# Designing a minibinder against V-type ATP synthase subunit D

How can a small helical protein cover a surface that mixes oily side chains with charged ones? Nonpolar groups gain from being shielded from water, whereas charges are costly to bury without a partner. This site on V-type ATP synthase subunit D from Neptunomonas presents both, on helices, strands and a loop.

Target sequence: MSRLSLNKSTLNREVGQLVVYQRVVPALDMKRKQLMAARSKARNALATVAQEQSVLEASVIKNFPALDQSTLALGEVVQITELVYGEDNIVGLVLPRLDKVVIEHVDMCRPATPIWSDLLIEVLEQSCRLWLDYQVLRERLQRLDAAVLKATQRLNLFEKVLIPRAQKNIRRIRIALADNERAAVVRAKIAKQKRRQFVSL

Starting minibinder, 81 residues: MLEILIGYMKAHGLNPAGLFLWGVAWRALELRVEDNPGDEELRRAAERARRRTERRERIAERNVREADREDRDDREARDRR

Computed backbone of the complex, before any changes:
Amino acid sequence: MSRLSLNKSTLNREVGQLVVYQRVVPALDMKRKQLMAARSKARNALATVAQEQSVLEASVIKNFPALDQSTLALGEVVQITELVYGEDNIVGLVLPRLDKVVIEHVDMCRPATPIWSDLLIEVLEQSCRLWLDYQVLRERLQRLDAAVLKATQRLNLFEKVLIPRAQKNIRRIRIALADNERAAVVRAKIAKQKRRQFVSL
Amino acid sequence: MLEILIGYMKAHGLNPAGLFLWGVAWRALELRVEDNPGDEELRRAAERARRRTERRERIAERNVREADREDRDDREARDRR
């Protein structure tokens, strides 16, 4: 803010700006609260998926104790064959949504398939679903975190800088206009008094 | 139709089931270390499995982010036509 003109036109502009700022604050606060609720929901969903991954991991360790580094190629028997994404819009923020996942297994290792391999394949398919859910939720949370921060920063700008500045400018202009009005009344009285002295002589 | 986040994963050979199995192997080694605290070879094997698993996860996450960025750029280019 470089220079403030102390006239009625500037006063009207500053008052109009203040009204706009004061109207924007509740809208921004409502948006921020909606984003915070969505963020909390995403955090809870992400924690649930992470817990499900841990439970699945523990079940594999318990039920398939022969698994080691040499069996890591077994993951290749499951493949994601269809994947459909959507998008959510939450108060203008676009978020990814996972709509459909189709996971299939390839029965290419017929001579070496153990009896329990169908059970392991089911676990591997579930691990893929959980991993996908985790990645989508993580991206949603990242975007929500950024949006909440941005909304909070904008709200602070209005409440702590723009509104106080406009209020200060309005006060300054009103004081100056009141001072000018008082000075104009005094000048008019002096001029009237001088005319009466001039006329009587 | 397959979307880019996971379609990219298939195109670049990323396999979430494989990442899961790497994690299981690492966790199984950690449990054995807990049960055998004096076994230095087992401790080193668990550390190697941890580093391998974390490296693979980091690579997979980077590739997914890059594919998502490329898809947004391609979609924007298609919309301009």
């Amino acid at each position: 803010m470089s220079r403030l003109s102390l006239n009625k036109s500037t006063l009207n502009r500053e008052v109009g700006q203040l009204v706009v700022y004061q109207r924007v604050v509740p809208a921004l606060d409502m948006k921020r609260k909606q984003l915070m609720a969505a963020r909390s929901k995403a955090r809870n969903a992400l924690a649930t998926v992470a817990q499900e991954q841990s439970v699945l991991e523990a079940s594999v360790i318990k039920n398939f104790p022969a698994l080691d580094q040499s069996t890591l190629a077994l993951g290749e028997v499951v493949q994601i064959t269809e994947l459909v994404y959507g998008e959510d819009n939450i108060v203008g923020l676009v978020l990814p949504r996972l709509d459909k996942v189709v996971i299939e297994h390839v029965d290419m290792c017929r001579p070496a398939t153990p009896i329990w391999s169908d059970l392991l394949i089911e676990v591997l398919e579930q691990s893929c679903r959980l991993w996908l859910d985790y990645q989508v939720l993580r991206e949603r949370l990242q975007r929500l975190d950024a949006a909440v921060l941005k909304a909070t920063q904008r709200l602070n700008l209005f409440e702590k800088v723009l509104i106080p500045r406009a209020q200060k400018n309005i006060r300054r202009i009103r004081i100056a206009l009141a001072d000018n009005e008082r000075a104009a009344v005094v000048r008019a009285k002096i001029a009237k008094q001088k005319r009466r002295q001039f006329v009587s002589l | 139709m397959l979307e880019i986040l996971i379609g990219y994963m298939k195109a670049h050979g990323l396999n979430p089931a494989g990442l899961f199995l790497w994690g299981v192997a690492w966790r199984a080694l950690e449990l054995r270390v807990e049960d055998n605290p004096g076994d230095e070879e087992l401790r080193r094997a668990a550390e190697r499995a941890r580093r391998r698993t974390e490296r693979r996860e980091r690579i997979a996450e980077r590739n997914v982010r890059e594919a998502d960025r490329e898809d947004r750029d391609d979609r924007e280019a298609r919309d301009r036509r």

All structures and binding effects here are computed predictions, and none is an experimental finding.

At the start, the binder's first helix lies against target Ile80, Leu83 and Tyr85. Its second helix meets target Val60, Leu72, Leu124 and Trp131, and its third faces target Arg138 and Glu139. Each trial alters the parent sequence, meaning the best design so far, and is compared with it.

1. Problem: What is the verdict on W22D? Solution: Beneficial, by prediction. In the second helix, binder Trp22 rests against target Leu72, while the smaller aspartate only grazes it. Reduced contact does not explain a gain, though a largely exposed position may suit a charge better than a big aromatic ring. W22D is carried forward.

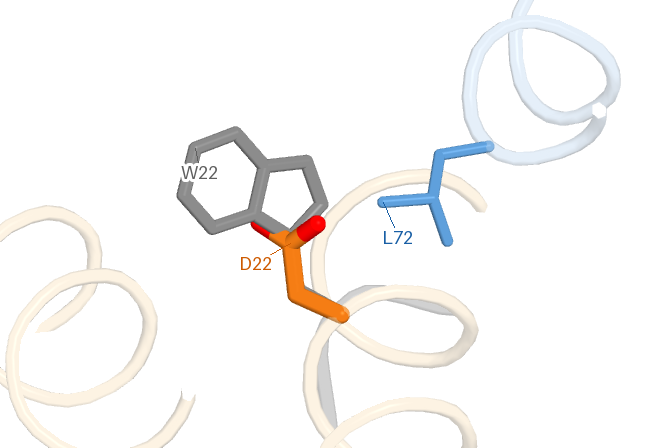
W22D beside target Leu72, with the old side chain gray, the new one orange and target residues blue. Dashes in these pictures mark polar contacts in a single prediction; the text counts only contacts that most of the models share.

2. Problem: Up, down or flat: where does binding go with L21D, L31I and E61D? Solution: Far down, in the prediction. In the parent sequence, binder Leu21 nestles among target Leu72, Leu74 and Leu124, binder Leu31 meets target Ile61, and binder Glu61 forms a salt bridge with target Arg138. The variant cannot be placed reliably and is dropped. Burying aspartate among leucines is a plausible cause, but the three effects are not separated.

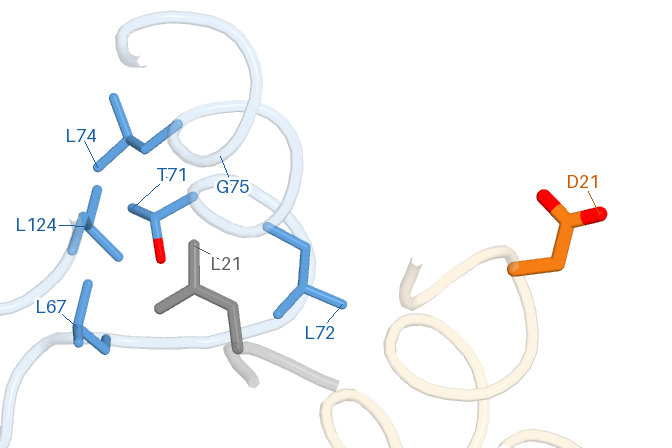
L21D, overlaid on the parent's pose, with target Leu72, Leu74 and Leu124.

3. Problem: Are P16L, A17N and A28F together positive, negative or null for affinity? Solution: Strongly negative, as modelled. Binder Pro16 and Ala17 begin the second helix, the former against target Ile80, Cys128 and Trp131, the latter against target Gly75 and Leu124. Binder Ala28 hardly reaches target Ile61. All three replacements are larger, so crowding may be why no dependable complex emerges. The parent sequence stays.

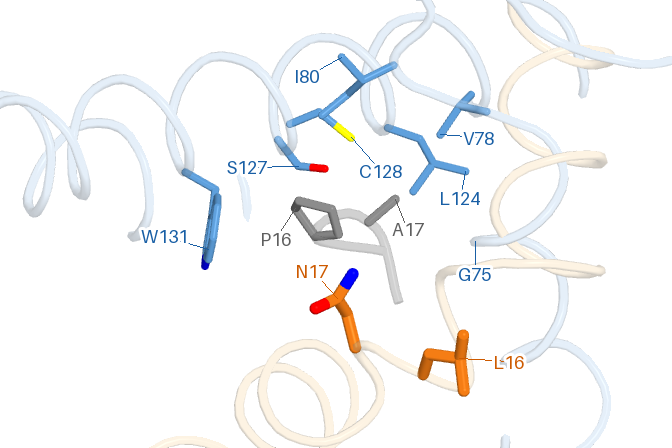
A17N and P16L, overlaid on the parent's pose, with target Gly75, Ile80, Leu124 and Trp131.

4. Problem: Should a designer worry about G13R, A17M and L21F, or welcome them? Solution: Worry, since binding is predicted to worsen greatly. Binder Gly13, in a loop, has no lasting target contact, but binder Ala17 and Leu21 both lean on target Leu124. Methionine and phenylalanine keep this patch nonpolar, so their bulk may be at fault, or the loop may need glycine's flexibility. The variant's placement is uncertain, and it is set aside.

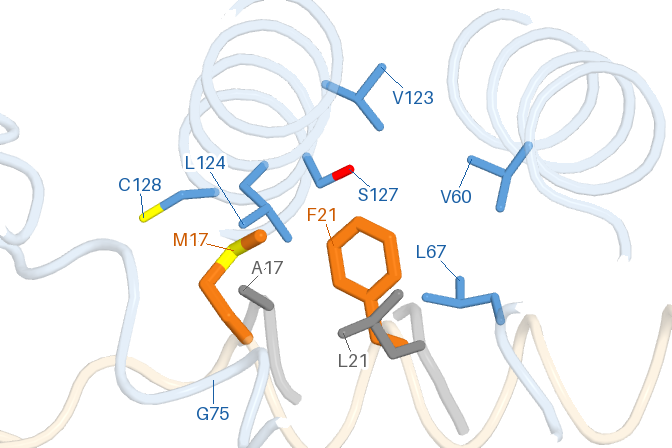
L21F and A17M near target Val60, Leu67, Gly75 and Leu124.

5. Problem: Is the binder improved by K10H and L21K? Solution: It appears not; predicted binding worsens. In the first helix, binder Lys10 touches target Ile80 and hydrogen bonds to its backbone, while binder Leu21 occupies the target's leucine cluster. No trustworthy structure shows the new contacts. A charge of either sign may suit that cluster poorly, although K10H could contribute. Neither substitution is kept.

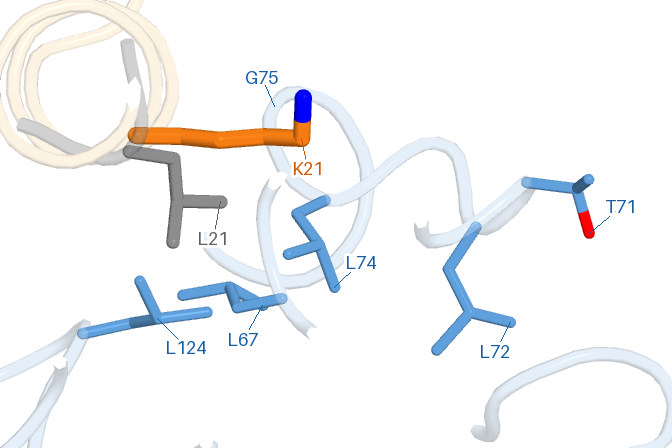
L21K with target Leu67, Leu72, Leu74 and Leu124.

6. Problem: Would a variant with P16A and V24L bind more weakly than the parent sequence, or more strongly? Solution: Much more weakly, the prediction says. Binder Pro16 fits against target Ile80, Cys128 and Trp131, and binder Val24 against target Glu57 and Val60. The variant has no clear binding position and is discarded. Both replacements are nonpolar, which suggests that shape matters: alanine lacks proline's ring, and leucine reaches farther than valine.

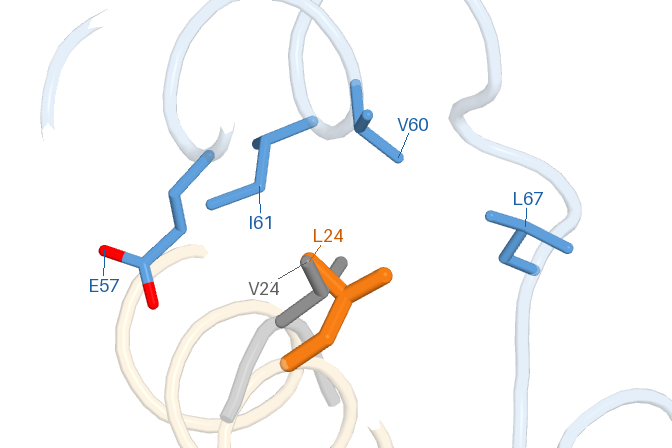
V24L, overlaid on the parent's pose, with target Glu57, Val60, Ile61 and Leu67.

7. Problem: What is the verdict on L2K with A25Y? Solution: Beneficial, as computed. Binder Ala25 only brushes target Leu72, whereas tyrosine spreads across target Asp68, Gln69 and Leu72. Binder position 2 trades target Tyr85 and Val136 for Leu83, and binder Val64 gains contact with target Trp131. The ring's broader coverage may help, but neither substitution is tested alone. Both enter the parent sequence.

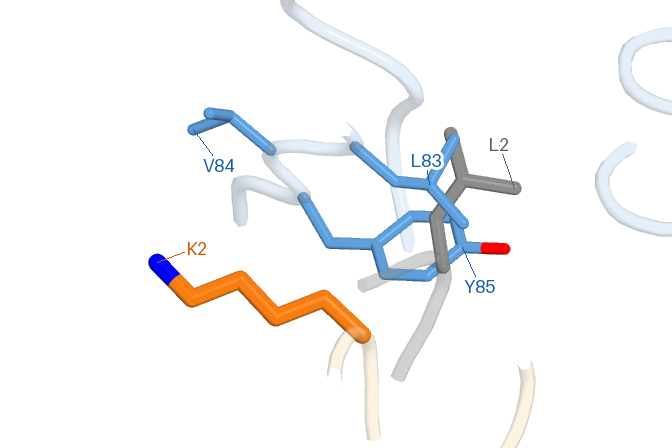
L2K near target Leu83, Val84 and Tyr85, with the old binder overlaid on the new pose.

8. Problem: Do A17Q and F20W send binding up, send it down or leave it flat? Solution: Sharply down, by prediction. Binder Ala17 tucks against target Gly75, Val78 and Leu124. Binder Phe20 is surrounded by target Leu56, Glu57, Val60, Val123, Leu124 and Ser127. One or both spaces probably lack room for a larger side chain, though no reliable complex confirms this. The parent sequence stands.

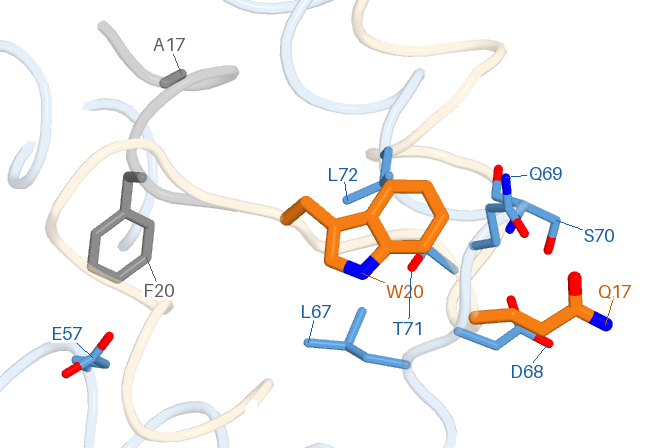
F20W and A17Q, overlaid on the parent's pose, with target Glu57 and Leu67 through Leu72.

9. Problem: How do P16F and Y25W rate for affinity: positive, negative or null? Solution: Negative, with a large predicted loss. Phenylalanine replaces the compact binder proline beside target Cys128 and Trp131, and tryptophan enlarges the binder ring lying on target Asp68, Gln69 and Leu72. Either could spoil the fit, and the new contacts cannot be assigned. Neither is retained.

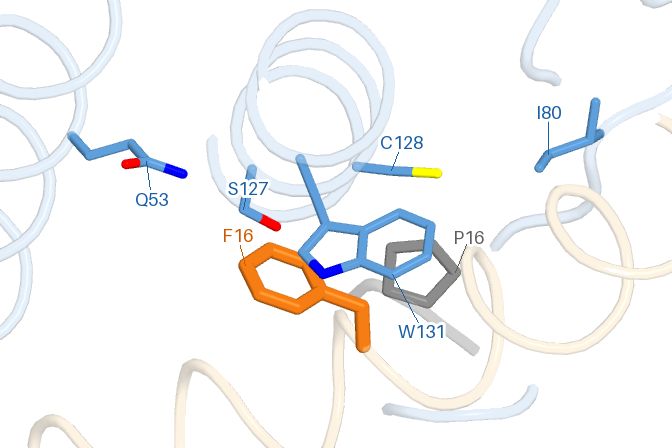
P16F with target Ile80, Cys128 and Trp131.

10. Problem: Are G23R and D68R cause for concern or for hope? Solution: Hope, as they are predicted to enhance binding. In the third helix, binder Asp68 pairs with target Arg143 but sits near the like charge of target Glu139. Arginine instead forms a salt bridge with that glutamate and a hydrogen bond to target Gln142, despite nearby target Arg138. Binder Asp71 now pairs with target Arg143, though it too lies near target Glu139. Binder position 23 skims target Glu57 before and after, while binder Leu19 and Arg27 lose contact with target Trp131 and Glu57, respectively. Better charge matching plausibly outweighs these losses, but the result belongs to the pair. Both are kept.

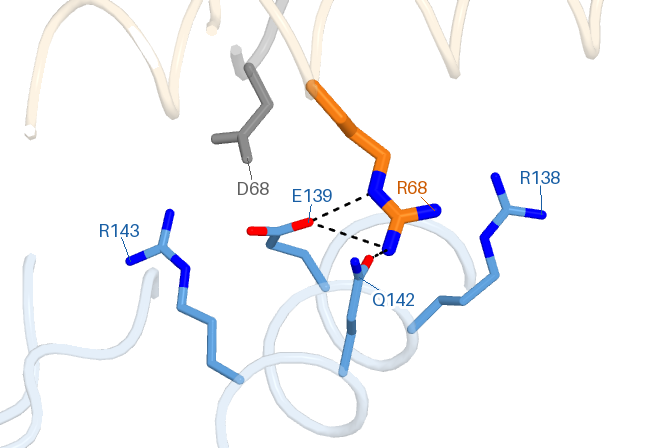
D68R among target Arg138, Glu139, Gln142 and Arg143.

11. Problem: Does V24K improve the binder? Solution: It appears not; modelled binding is far worse. Binder Val24 sits against target Glu57 and Val60. Lysine might seem a partner for the glutamate, yet no convincing complex forms. This lone substitution suggests that the position needs compact nonpolar packing, which a long, charged chain cannot supply. Valine stays.

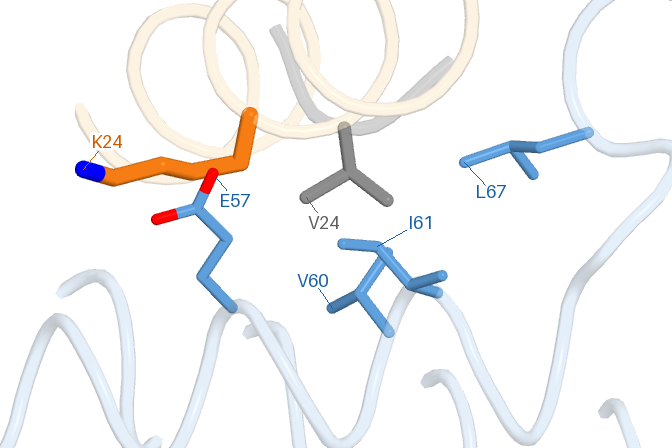
V24K with target Glu57, Val60, Ile61 and Leu67.

12. Problem: Would K2L, I4F and I6L make binding weaker or stronger? Solution: Stronger, by prediction. Binder Lys2 touches target Leu83 and Tyr85, and the restored leucine adds target Leu98 and Val136. Binder Met1 also gains target Val136. Binder position 4 still has no steady partner, and position 6 keeps target Leu83. Fuller nonpolar packing may help, but the opposite change at position 2 also accompanied a gain in trial 7, so credit is uncertain. All three are carried forward.

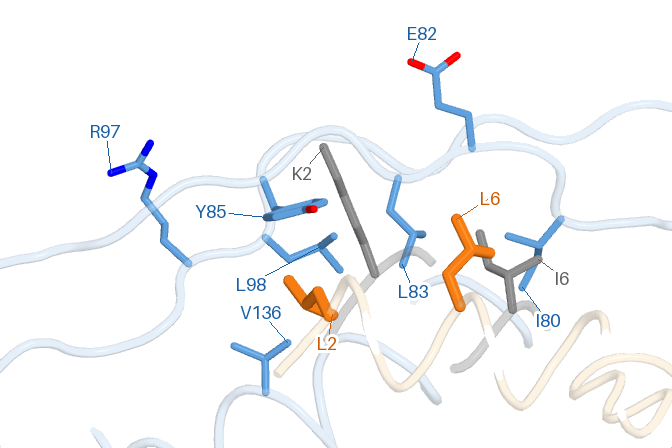
K2L and I6L with target Leu83, Tyr85, Leu98 and Val136.

13. Problem: What is the verdict on K10N? Solution: About neutral, as modelled. Binder Lys10 now hydrogen bonds to the backbone of target Thr81, and asparagine makes no persistent contact. The bond seems to be worth little, perhaps because water can replace it. The parent sequence keeps lysine.

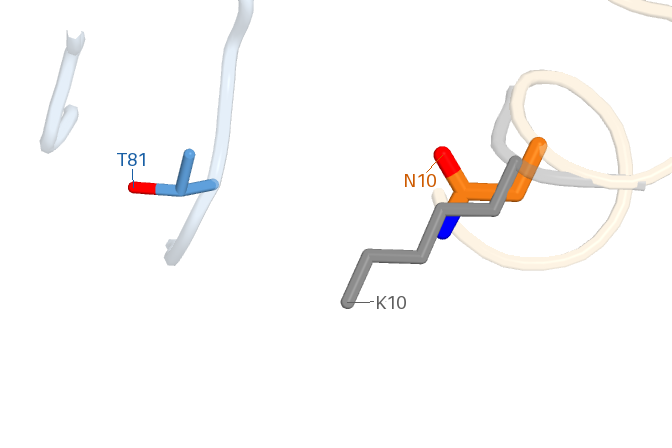
K10N beside target Thr81.

14. Problem: Up, down or flat: how do M1H and F20G affect binding? Solution: Steeply down, as computed. Binder Met1 lies on target Val136 and Glu139, and binder Phe20 fills the space between the target helices bearing Val60 and Leu124. Glycine would empty that space and could loosen the binder's helix, although histidine's share is unknown. The variant finds no credible placement and is dropped.

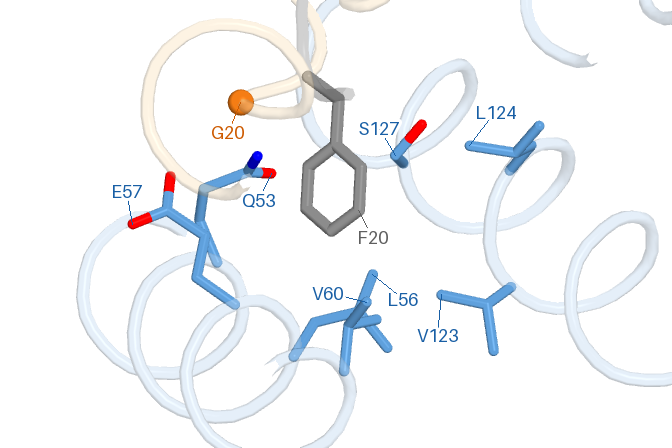
F20G, overlaid on the parent's pose, with target Leu56, Val60, Val123 and Leu124.

15. Problem: Are E3K and D22E positive, negative or null for affinity? Solution: Roughly null, by prediction. Before and after, binder position 3 only grazes target Tyr85, and binder position 22 does the same with target Leu72, so both seem peripheral. Binder Arg23 shifts from resting on target Glu57 to forming a salt bridge with it, without evident net benefit. The parent sequence is unchanged.

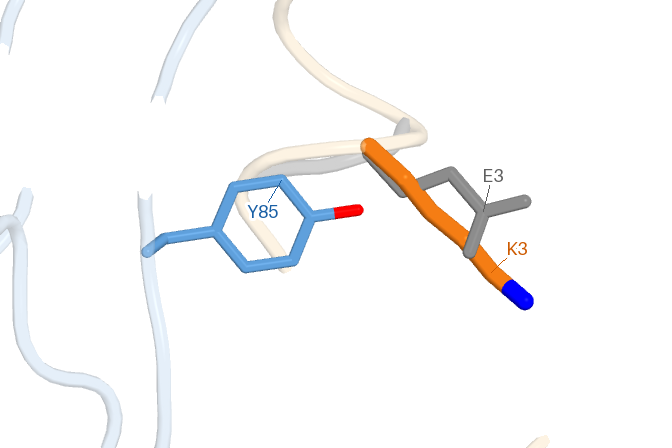
E3K beside target Tyr85.

16. Problem: Should A77D be feared, welcomed or neither? Solution: Neither; it is predicted to leave binding about the same. Binder position 77 lies late in the third helix, where neither alanine nor aspartate steadily touches the target, so the new charge presumably has little to act on. Alanine is retained.

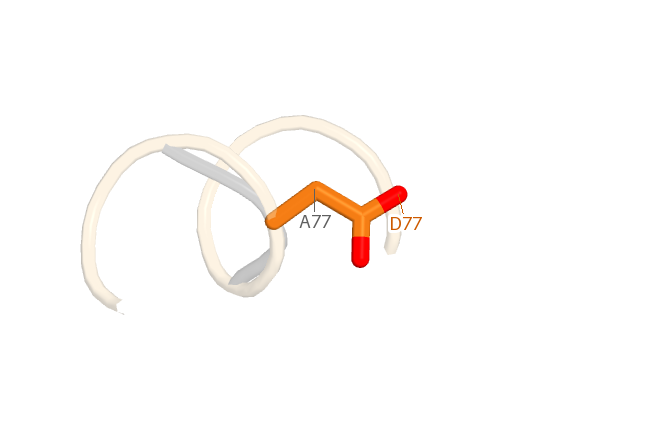
A77D, with no target residue close enough to draw.

17. Problem: Is the binder improved by L6A and R68K? Solution: It appears not; computed binding worsens. Binder Ala6 still meets target Leu83, with a smaller side chain. Binder Lys68 keeps the salt bridge to target Glu139 but lacks arginine's hydrogen bond to target Gln142. Binder Leu2 also loses target Leu83, and binder Met1 moves from target Val136 and Glu139 to Pro96, while binder Arg23 gains a salt bridge with target Glu57. Looser packing, the missing hydrogen bond or both may be responsible. Neither substitution is kept.

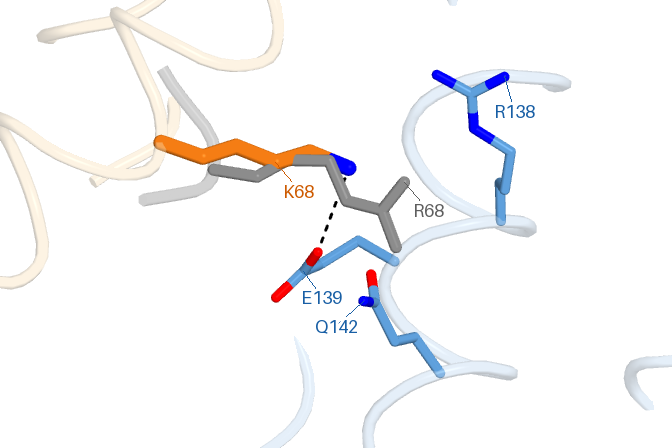
R68K with target Arg138, Glu139 and Gln142.

The best design is the one from trial 12. It differs from the start by I4F, I6L, W22D, G23R, A25Y and D68R, ranks far above it in predicted binding, and has a confidently modelled interface.

Final sequence: MLEFLLGYMKAHGLNPAGLFLDRVYWRALELRVEDNPGDEELRRAAERARRRTERRERIAERNVREARREDRDDREARDRR

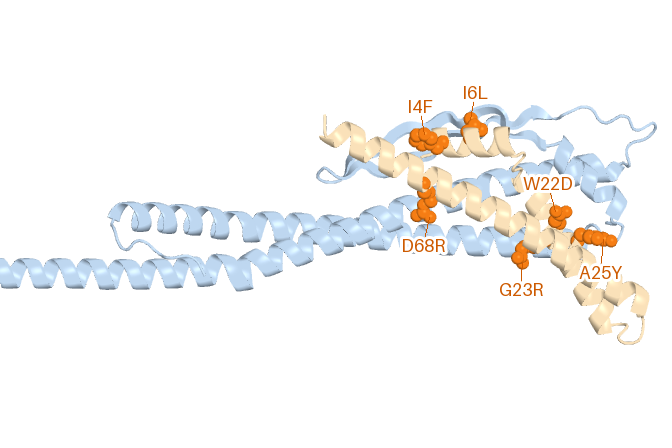
The final complex, with the target pale blue, the binder pale orange and side chains that differ from the start as orange spheres.

What does this target want from a binder? The predictions favor a closely fitted nonpolar face on the binder's second helix: Pro16 against target Trp131, small Ala17 against target Gly75, aromatic Phe20 between target helices, Leu21 in the leucine cluster and compact Val24 beside target Val60. Every variant that alters this face fares worse, although only Val24 is tested alone.

Around that core, the favored design has binder Tyr25 over target Gln69 and Leu72, and leucines at binder positions 2 and 6 against the target strand bearing Leu83. Its third helix supplies complementary charges, with binder Glu61, Arg68 and Asp71 meeting target Arg138, Glu139 and Arg143, respectively. Binder positions 3, 10 and 77 tolerate the substitutions tried, and position 22 accepts either acidic residue. The predictions argue against putting charge into the core, enlarging its side chains or trimming them away.